# Side-chain swaps in a minibinder against a Knr4/Smi1-like protein

The target is a bacterial Knr4/Smi1-like domain-containing protein.

Target sequence: MIFDLITTSNILEKGDLESLDNYVFENGKGFPVSYKNFVKKYGYGLSCELFIIYIPMKEYGDSFFIRSKEIISTYQDVLDNEEELWFDLGLNVKHDKLKYLIPFSISENGDYLFWDISTENKNEYDIYITDFRGVAFTKVANNLYELFDKITSNKNFKKALHYNETNLPKLFKPLKQKTLTNKI

Starting binder sequence: MTEEEFLKEVVSKLAEAIDIVSELIELNAKNSNDKKIKKALYIIRFYLIFAYIAFGFKLDRVIQDKD

Predicted complex (target, then binder):
């Protein structure tokens, strides 16, 4: 399988490839193969005019390690304050699963993408999307190849992006490391 | 006001609102610790943090689009 996004410029920031290849989650496994291949081909940028797929960039503000932690902490705050809050916010996954949910992307609409690392199969993890409020987790793909195929398909995009009127363009806009806003 | 200046102000105001709600959570906990009030305040803070992250994303993109 291959990615077929067309880059809008030639200068790509691939980030920390050593961490990409060597980082290990609590399940004893690394980043999924489709994601590694995506990062090695494209790097840091805006995918399909909608998603930033966070990549390892050490302590840069948009690094996977910074942003994933930032996103998960909002859910940990709810978990620390009881199951009733989890239910009232309409979080449709069990709160004890949160330790297996790894955020790796945000959209311009506020959707998050998560891996569920408890679902490891052939070096891939199931991918979930939240709605534009950060809740209502829905499984959308088994790997990043399937995700990009689905969201760019005029036939299938509503299965992942039900608020969108059209499928997304097959584009990748490279970004450069610049000063960013402070994290929470 | 530039778009960057506007987004910086929005992000700043959201951070202030989050701090205020956090203070209200503590105030309720030290007094009646009413469960309905606690729940409402936590829900408000969750969505304020969500908005803070979303506007931070927009601000970051505006900063990165400058040459």
């Amino acid at each position: 399988m291959i990615f077929d996004l067309i880059t809008t410029s030639n200068i790509l920031e691939k980030g920390d490839l050593e961490s990409l290849d060597n980082y290990v989650f609590e399940n004893g496994k690394g980043f999924p193969v489709s994601y590694k291949n995506f990062v090695k081909k494209y790097g840091y940028g805006l995918s399909c005019e909608l998603f930033i797929i966070y990549i390892p960039m050490k302590e840069y503000g948009d690094s996977f390690f910074i942003r994933s932690k930032e996103i998960i902490s909002t859910y940990q705050d709810v978990l620390d304050n009881e199951e009733e809050l989890w239910f009232d916010l309409g979080l449709n996954v069990k709160h004890d699963k949160l330790k297996y949910l790894i955020p790796f992307s945000i959209s311009e609409n506020g959707d998050y993408l998560f891996w569920d690392i408890s679902t490891e199969n052939k070096n891939e993890y199931d991918i979930y999307i939240t709605d534009f409020r950060g809740v209502a987790f829905t499984k959308v793909a088994n790997n990043l190849y399937e995700l990009f195929d689905k969201i760019t398909s005029n036939k299938n995009f509503k299965k992942a992006l039900h608020y969108n009127e059209t499928n997304l363009p097959k584009l990748f806009k490279p970004l450069k490391q610049k000063t960013l806003t402070n994290k929470i | 006001m530039t778009e960057e200046e506007f987004l910086k102000e929005v992000v700043s105001k959201l951070a202030e609102a989050i701090d205020i709600v956090s203070e209200l959570i503590e105030l309720n906990a030290k007094n009646s610790n009413d469960k309905k009030i606690k729940k409402a305040l936590y829900i408000i803070r969750f969505y304020l943090i969500f908005a803070y992250i979303a506007f931070g994303f927009k601000l970051d993109r505006v900063i990165q689009d400058k040459d």

Every structure and binding outcome here is computed, and none has been measured.

## Tyr42Phe and Arg61Lys

The starting design serves as the first reference. On its second helix, Tyr42 hydrogen-bonds to target Asn81 and rests against Leu85, while binder Arg61 touches target Ile52 and forms a salt bridge with Asp62. By prediction, the binder with Tyr42Phe and Arg61Lys should bind less avidly than the reference.

Phe42 touches target Asp77 and Asn81 but lacks the hydroxyl for a hydrogen bond, and Lys61 turns to target Glu108. Either change could be responsible, and neither is kept.

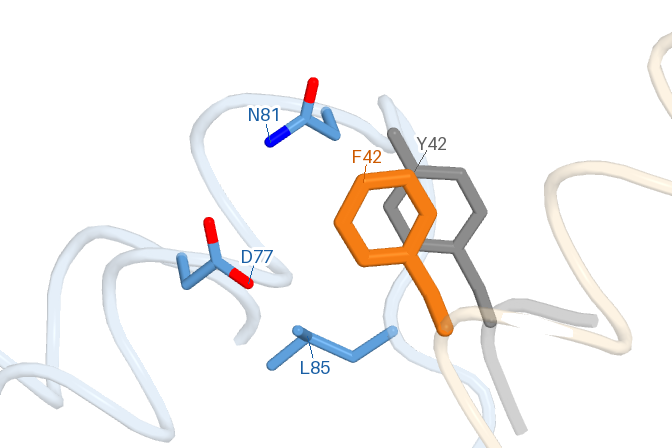
Tyr42Phe, with the old side chain gray, the new one orange, and target Asp77, Asn81 and Leu85 blue. Dashes in these pictures mark polar contacts in a single prediction; the text follows the consensus of the predictions, so the two can differ.

## Ile53His and Asp60Ile

Binder Ile53 touches target Glu70. Binder Asp60, though near the target's like-charged Asp62, pairs with Arg67, hydrogen-bonds to Thr181 and touches Leu180. Engineered into the reference, Ile53His and Asp60Ile are predicted to loosen binding.

His53 gains a hydrogen bond to target Tyr112, but Ile60 only grazes its surroundings. The loss of the aspartate's polar bonds may outweigh that gain, although this mutant cannot separate the swaps.

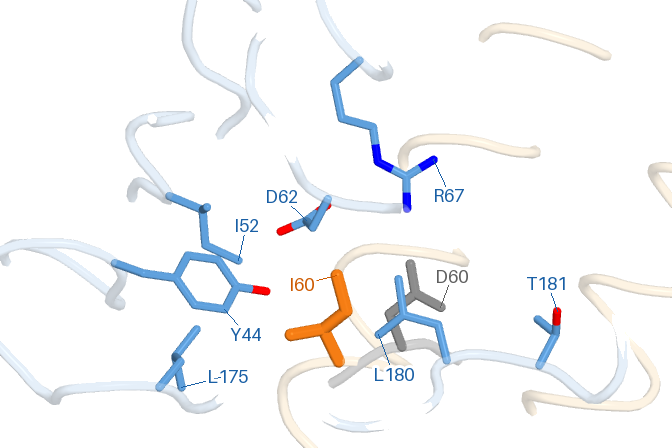
Asp60Ile among target Asp62, Arg67, Leu175, Leu180 and Thr181.

## Ile43Leu

Ile43, on the binder's second helix, has no lasting contact with the target. If we introduce Ile43Leu, we can expect steady binding.

Leu43 reaches target Leu85 and Leu89, a reasonable hydrophobic match that apparently adds little. The reference keeps isoleucine.

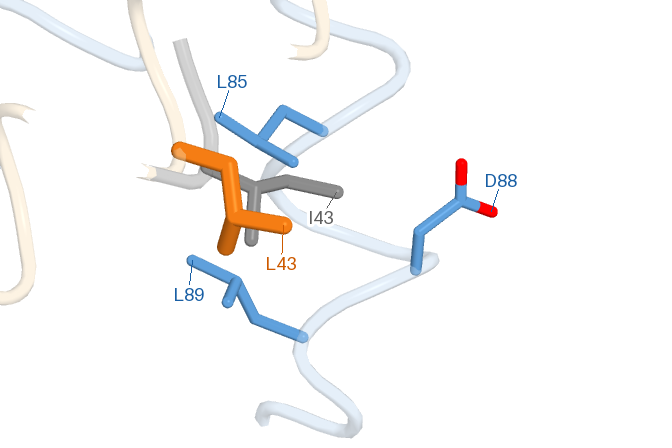
Ile43Leu beside target Leu85, Asp88 and Leu89.

## Phe50Lys and Gln64Pro

Binder Phe50 lies against target Gly110, Tyr112 and the Phe132–Gly134 loop. Binder Gln64 hydrogen-bonds to target Tyr44 and the Lys176 backbone, and touches Leu175 and Leu180. In terms of predicted binding, Phe50Lys with Gln64Pro makes the binder inferior to the reference.

Lys50 finds backbone hydrogen bonds at target Gly110 and Phe132, but Pro64 disengages and the binder shifts position. A charge in an aromatic patch and a proline in a helix are both plausible costs.

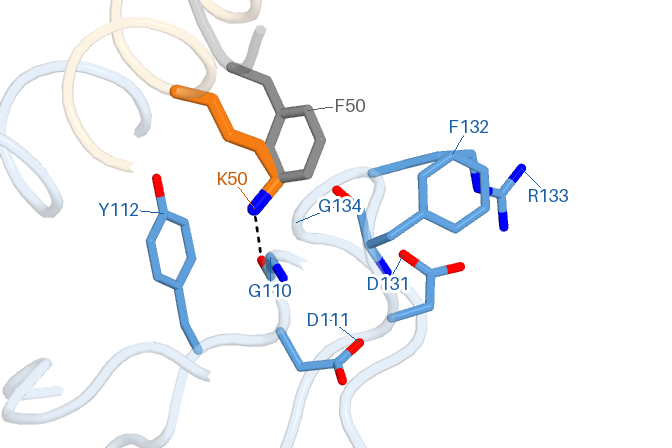
Phe50Lys against target Gly110, Tyr112, Phe132 and Arg133.

## Arg45Tyr

Binder Arg45 forms a salt bridge with Asp77 on a target helix. I'd call Arg45Tyr a predicted loser for binding.

Tyr45 still hydrogen-bonds to that aspartate, but a neutral hydroxyl is probably a poor substitute for a complementary charge.

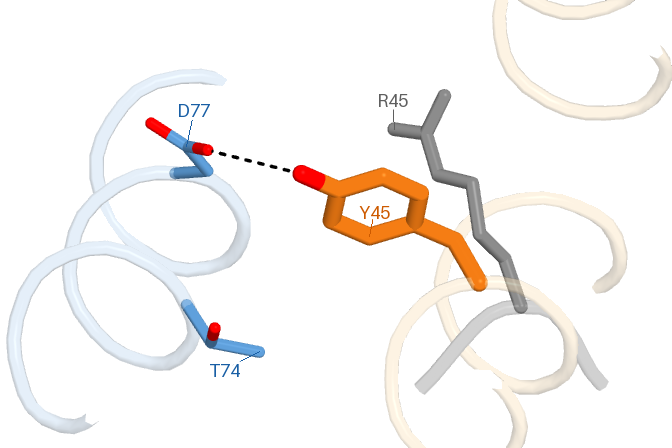
Arg45Tyr facing target Thr74 and Asp77.

## Asp60Thr

This mutant changes only binder Asp60, the partner of target Arg67 and Thr181. With Asp60Thr, the binder is expected to hold the target less firmly.

Thr60 makes only glancing contacts, and neighboring binder Arg61 trades target Asp62 for Glu108. Removing the repulsion from Asp62 seemingly fails to repay the lost salt bridge and hydrogen bonds.

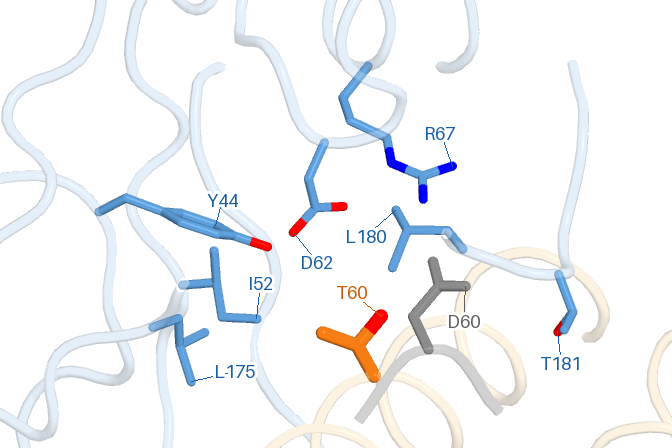
Asp60Thr among target Tyr44, Asp62, Arg67 and Thr181.

## Gly56Thr, Asp60Ile and Gln64Asn

These swaps occupy successive turns of the binder's second helix. Gly56 brushes target Thr181, Asp60 bonds to target Arg67 and Thr181, and Gln64 bonds to target Tyr44 and the Lys176 backbone. By prediction, the triple mutant should bind more avidly than the reference, and it becomes the new reference.

Thr56 hydrogen-bonds to target Arg67, Ile60 settles against target Asp62, Leu175 and Leu180, and Asn64 retains the bond to target Lys176. Threonine may take over as the arginine's partner, freeing position 60 for hydrophobic packing. That would explain why the earlier replacements of Asp60 fare poorly, though no single swap can claim the gain here.

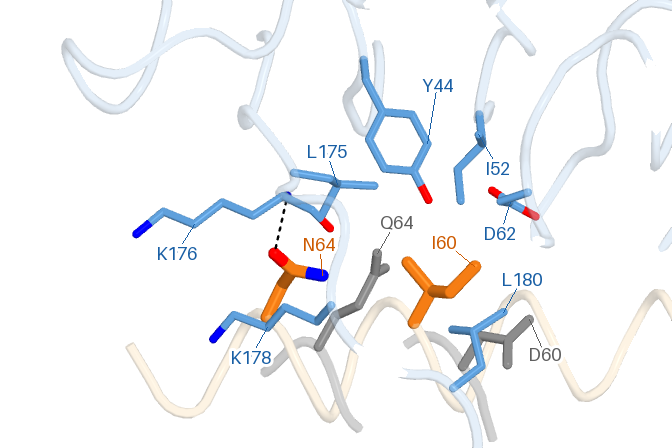
Gln64Asn and Asp60Ile beside target Asp62, Leu175, Lys176 and Leu180.

## Ile63Ala and Asp67Ser

Binder Ile63 leans on target Lys178, and the binder's terminal Asp67 forms a salt bridge with the same lysine. Engineered into the reference, Ile63Ala and Asp67Ser preserve computed binding.

Ala63 still touches the lysine, while Ser67 lets go. A salt bridge at a presumably mobile chain end may be worth little. The reference is unchanged.

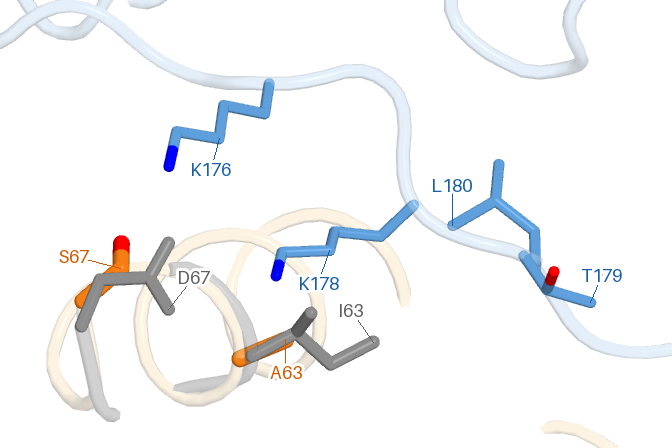
Ile63Ala and Asp67Ser near target Lys176, Lys178 and Leu180.

## Asn64Gln

Binder Asn64 touches target Leu175 and hydrogen-bonds to the Lys176 backbone. If we restore the original residue with Asn64Gln, the predicted result is looser binding.

Gln64 makes the same contacts, so these do not explain the difference, although binder Thr56 also stops packing against target Arg67. The reversal does isolate a preference for the shorter amide in this background, and Asn64 stays.

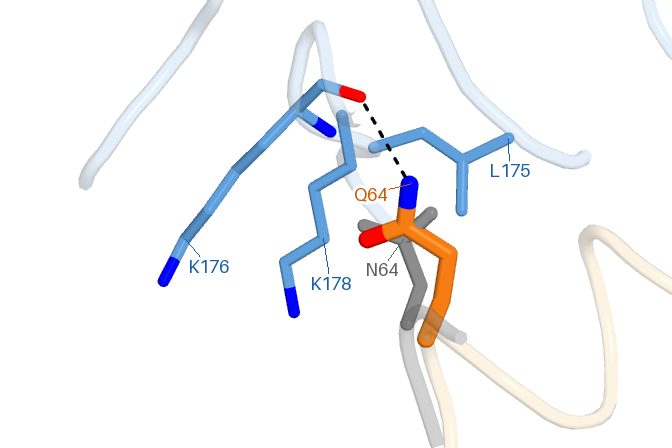
Asn64Gln beside target Leu175, Lys176 and Lys178.

## Arg61Glu

In the reference, binder Arg61 lies against target Leu46 and pairs with Glu108. In terms of modelled binding, Arg61Glu makes the binder far inferior to the reference.

Glu61 loses both contacts and merely skims target Lys173. The reversal probably costs twice, by removing a salt bridge and by bringing a negative charge to a region that holds target Asp62 and Glu108.

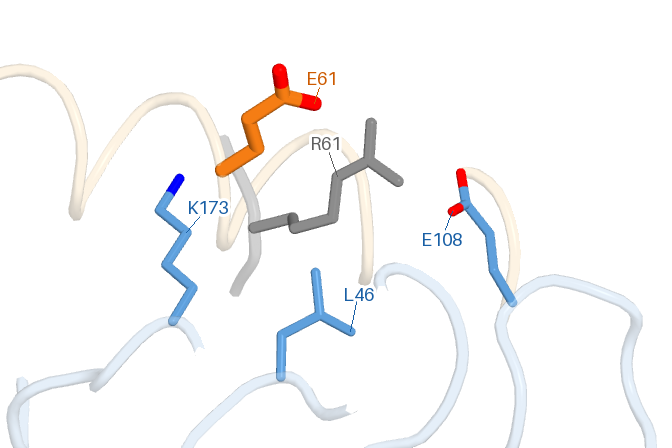
Arg61Glu with target Leu46, Glu108 and Lys173.

## Tyr42Asp and Asp65Asn

Binder Tyr42 touches and hydrogen-bonds to target Asn81, while binder Asp65 pairs with target Lys173. On the predictions, I'd call Tyr42Asp with Asp65Asn a loser for binding.

Asp42 keeps a hydrogen bond to Asn81 but sits close to target Asp77, and Asn65 gives up the salt bridge. New repulsion, lost attraction or both could account for the decline.

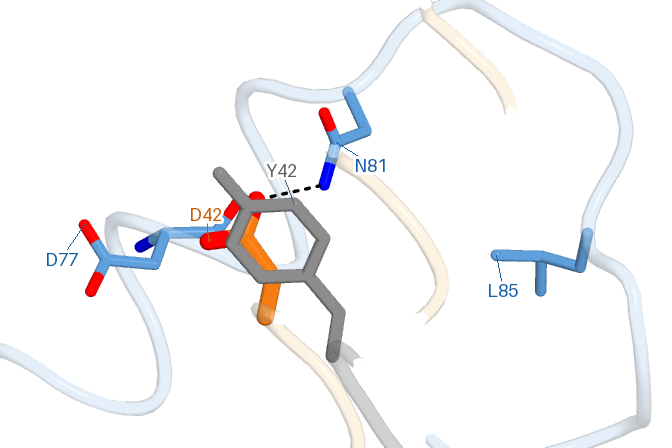
Tyr42Asp facing target Asp77, Asn81 and Leu85.

## Phe57Arg

Binder Phe57 nestles among target Leu46, Ile52, Ile106, Ser107 and Glu108. With Phe57Arg, the modelled binder holds the target less firmly.

Arg57 retains much of that packing, adding a salt bridge to target Glu108 and a hydrogen bond to the Leu50 backbone. These bonds probably cannot repay the cost of stripping water from a charge in a largely hydrophobic site.

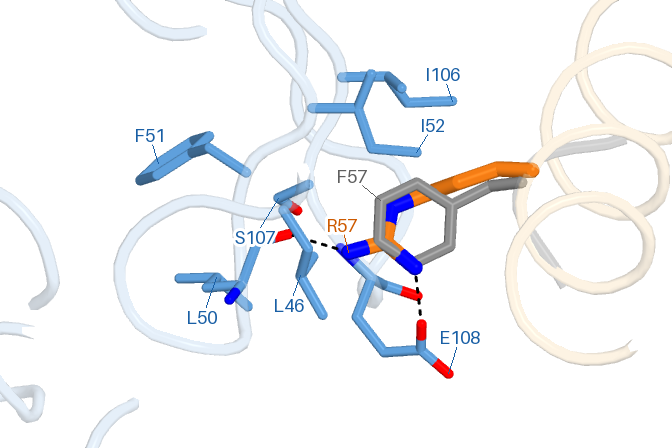
Phe57Arg among target Leu46, Leu50, Ile52, Ile106 and Glu108.

## Ile63Met

Ile63, near the end of the binder's second helix, rests on target Lys178. The binder with Ile63Met is predicted to bind more avidly than the reference, and the swap is carried forward.

Met63 touches the same lysine, which binder Asn64 now also reaches, and binder Tyr52 meets target Asn182. A flexible, unbranched side chain may fit this target loop better, though the contacts offer only a partial explanation.

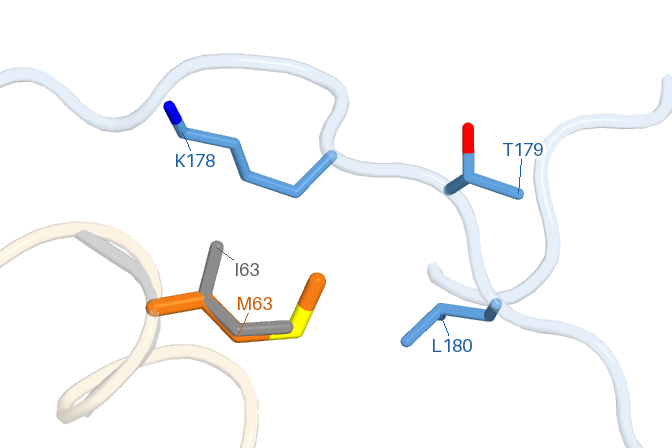
Ile63Met alongside target Lys178, Thr179 and Leu180.

## Lys39Ala and Ile53His

Binder Lys39 forms a salt bridge with target Asp88, while Ile53 now only grazes the target around Arg67, Glu70, Ile71 and Tyr112. Engineered into the reference, Lys39Ala and Ile53His tighten predicted binding, and this mutant becomes the reference.

Ala39 tucks against target Asn81 and Leu85. His53 fits against target Arg67, Glu70 and Ile71, and hydrogen-bonds to Glu70 and Tyr112. Its polar ring plausibly suits this partly polar site. The earlier setback with His53 may therefore reflect the accompanying loss of Asp60, but neither of the present swaps is tested alone.

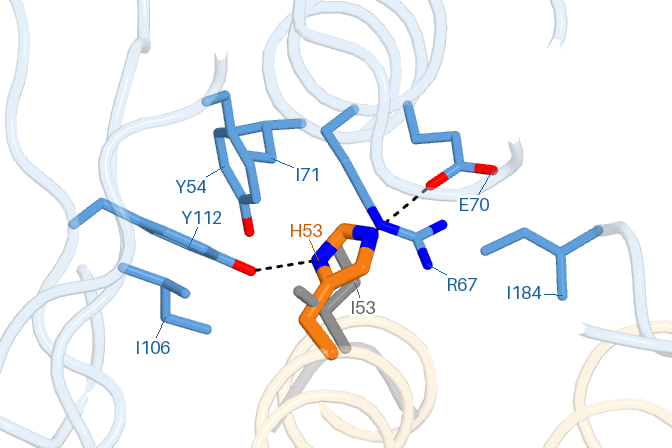
Ile53His among target Arg67, Glu70, Ile71 and Tyr112.

## Phe57Asp

Binder Phe57 now contacts target Leu50 and Phe51 as well as Leu46, Ile52 and the Ile106–Glu108 stretch. If we introduce Phe57Asp, we can expect looser binding.

Asp57 hydrogen-bonds to target Tyr54 but keeps only Ile52 of its former neighbors, and it approaches the like-charged Asp62. Since both charges fare poorly here, the site probably prefers nonpolar bulk.

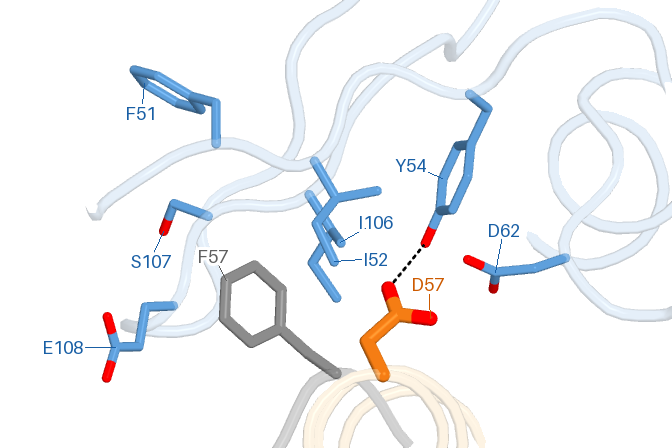
Phe57Asp with target Ile52, Tyr54, Asp62 and Ile106.

## Tyr47Phe, Ile49Val and Phe50His

Binder Tyr47 touches target Arg133, Ile49 touches target Thr74 and Ile184, and Phe50 lies on target Gly110, Tyr112 and Phe132. In terms of computed binding, Tyr47Phe, Ile49Val and Phe50His leave the binder on par with the reference.

Phe47 and Val49 keep their partners. His50 stays against target Tyr112 and adds hydrogen bonds to the Gly110 and Phe132 backbones. Similar shapes probably preserve the fit, although opposing effects could cancel. None of these swaps is adopted.

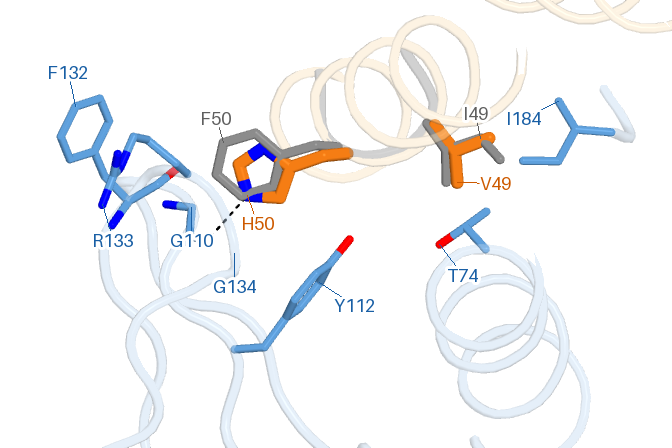
Phe50His and Ile49Val near target Thr74, Gly110, Tyr112, Phe132 and Ile184.

## The resulting design

The best design overall carries Lys39Ala, Ile53His, Gly56Thr, Asp60Ile, Ile63Met and Gln64Asn. It is predicted to bind far better than the starting design, and its interface is modelled with confidence.

Final binder sequence: MTEEEFLKEVVSKLAEAIDIVSELIELNAKNSNDKKIKAALYIIRFYLIFAYHAFTFKLIRVMNDKD

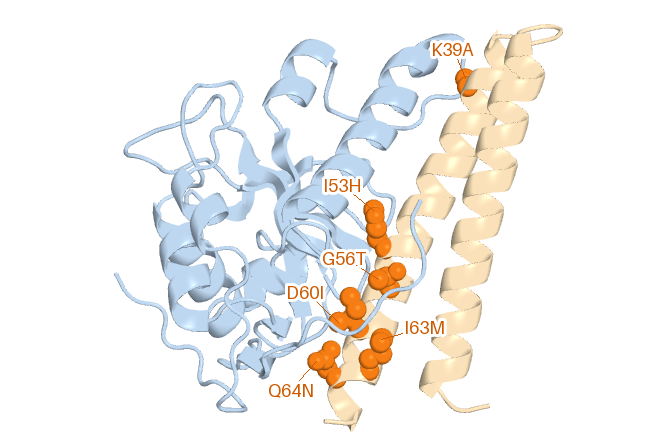
The final complex, with the target pale blue, the binder pale orange and the side chains that differ from the start as orange spheres.

## What this target wants from a binder

The binder's second helix carries most of the interface. The predictions favor a large nonpolar ring at position 57, against the target strands bearing Leu46, Ile52 and Ile106. They also favor arginine at 61 for target Glu108 and at 45 for target Asp77. A ring at 50 suits target Tyr112, with histidine tolerated in the combination tried. Binder Phe46 lies against target Thr74, Tyr75 and Val78 but is never varied.

Along the target's C-terminal loop, the predictions prefer methionine at binder position 63 and asparagine over glutamine at 64. Other favored residues come in groups: Thr56 and Ile60 with Asn64, and a hydrogen-bonding His53 with a small Ala39.

Above all, the predictions argue against a negative charge at binder position 61. They also disfavor either charge at 57, and removing Asp60 without giving target Arg67 another partner. Lysine at 50, proline at 64 and replacements for Tyr42 or Asp65 are suspect, though each is seen only in a double mutant.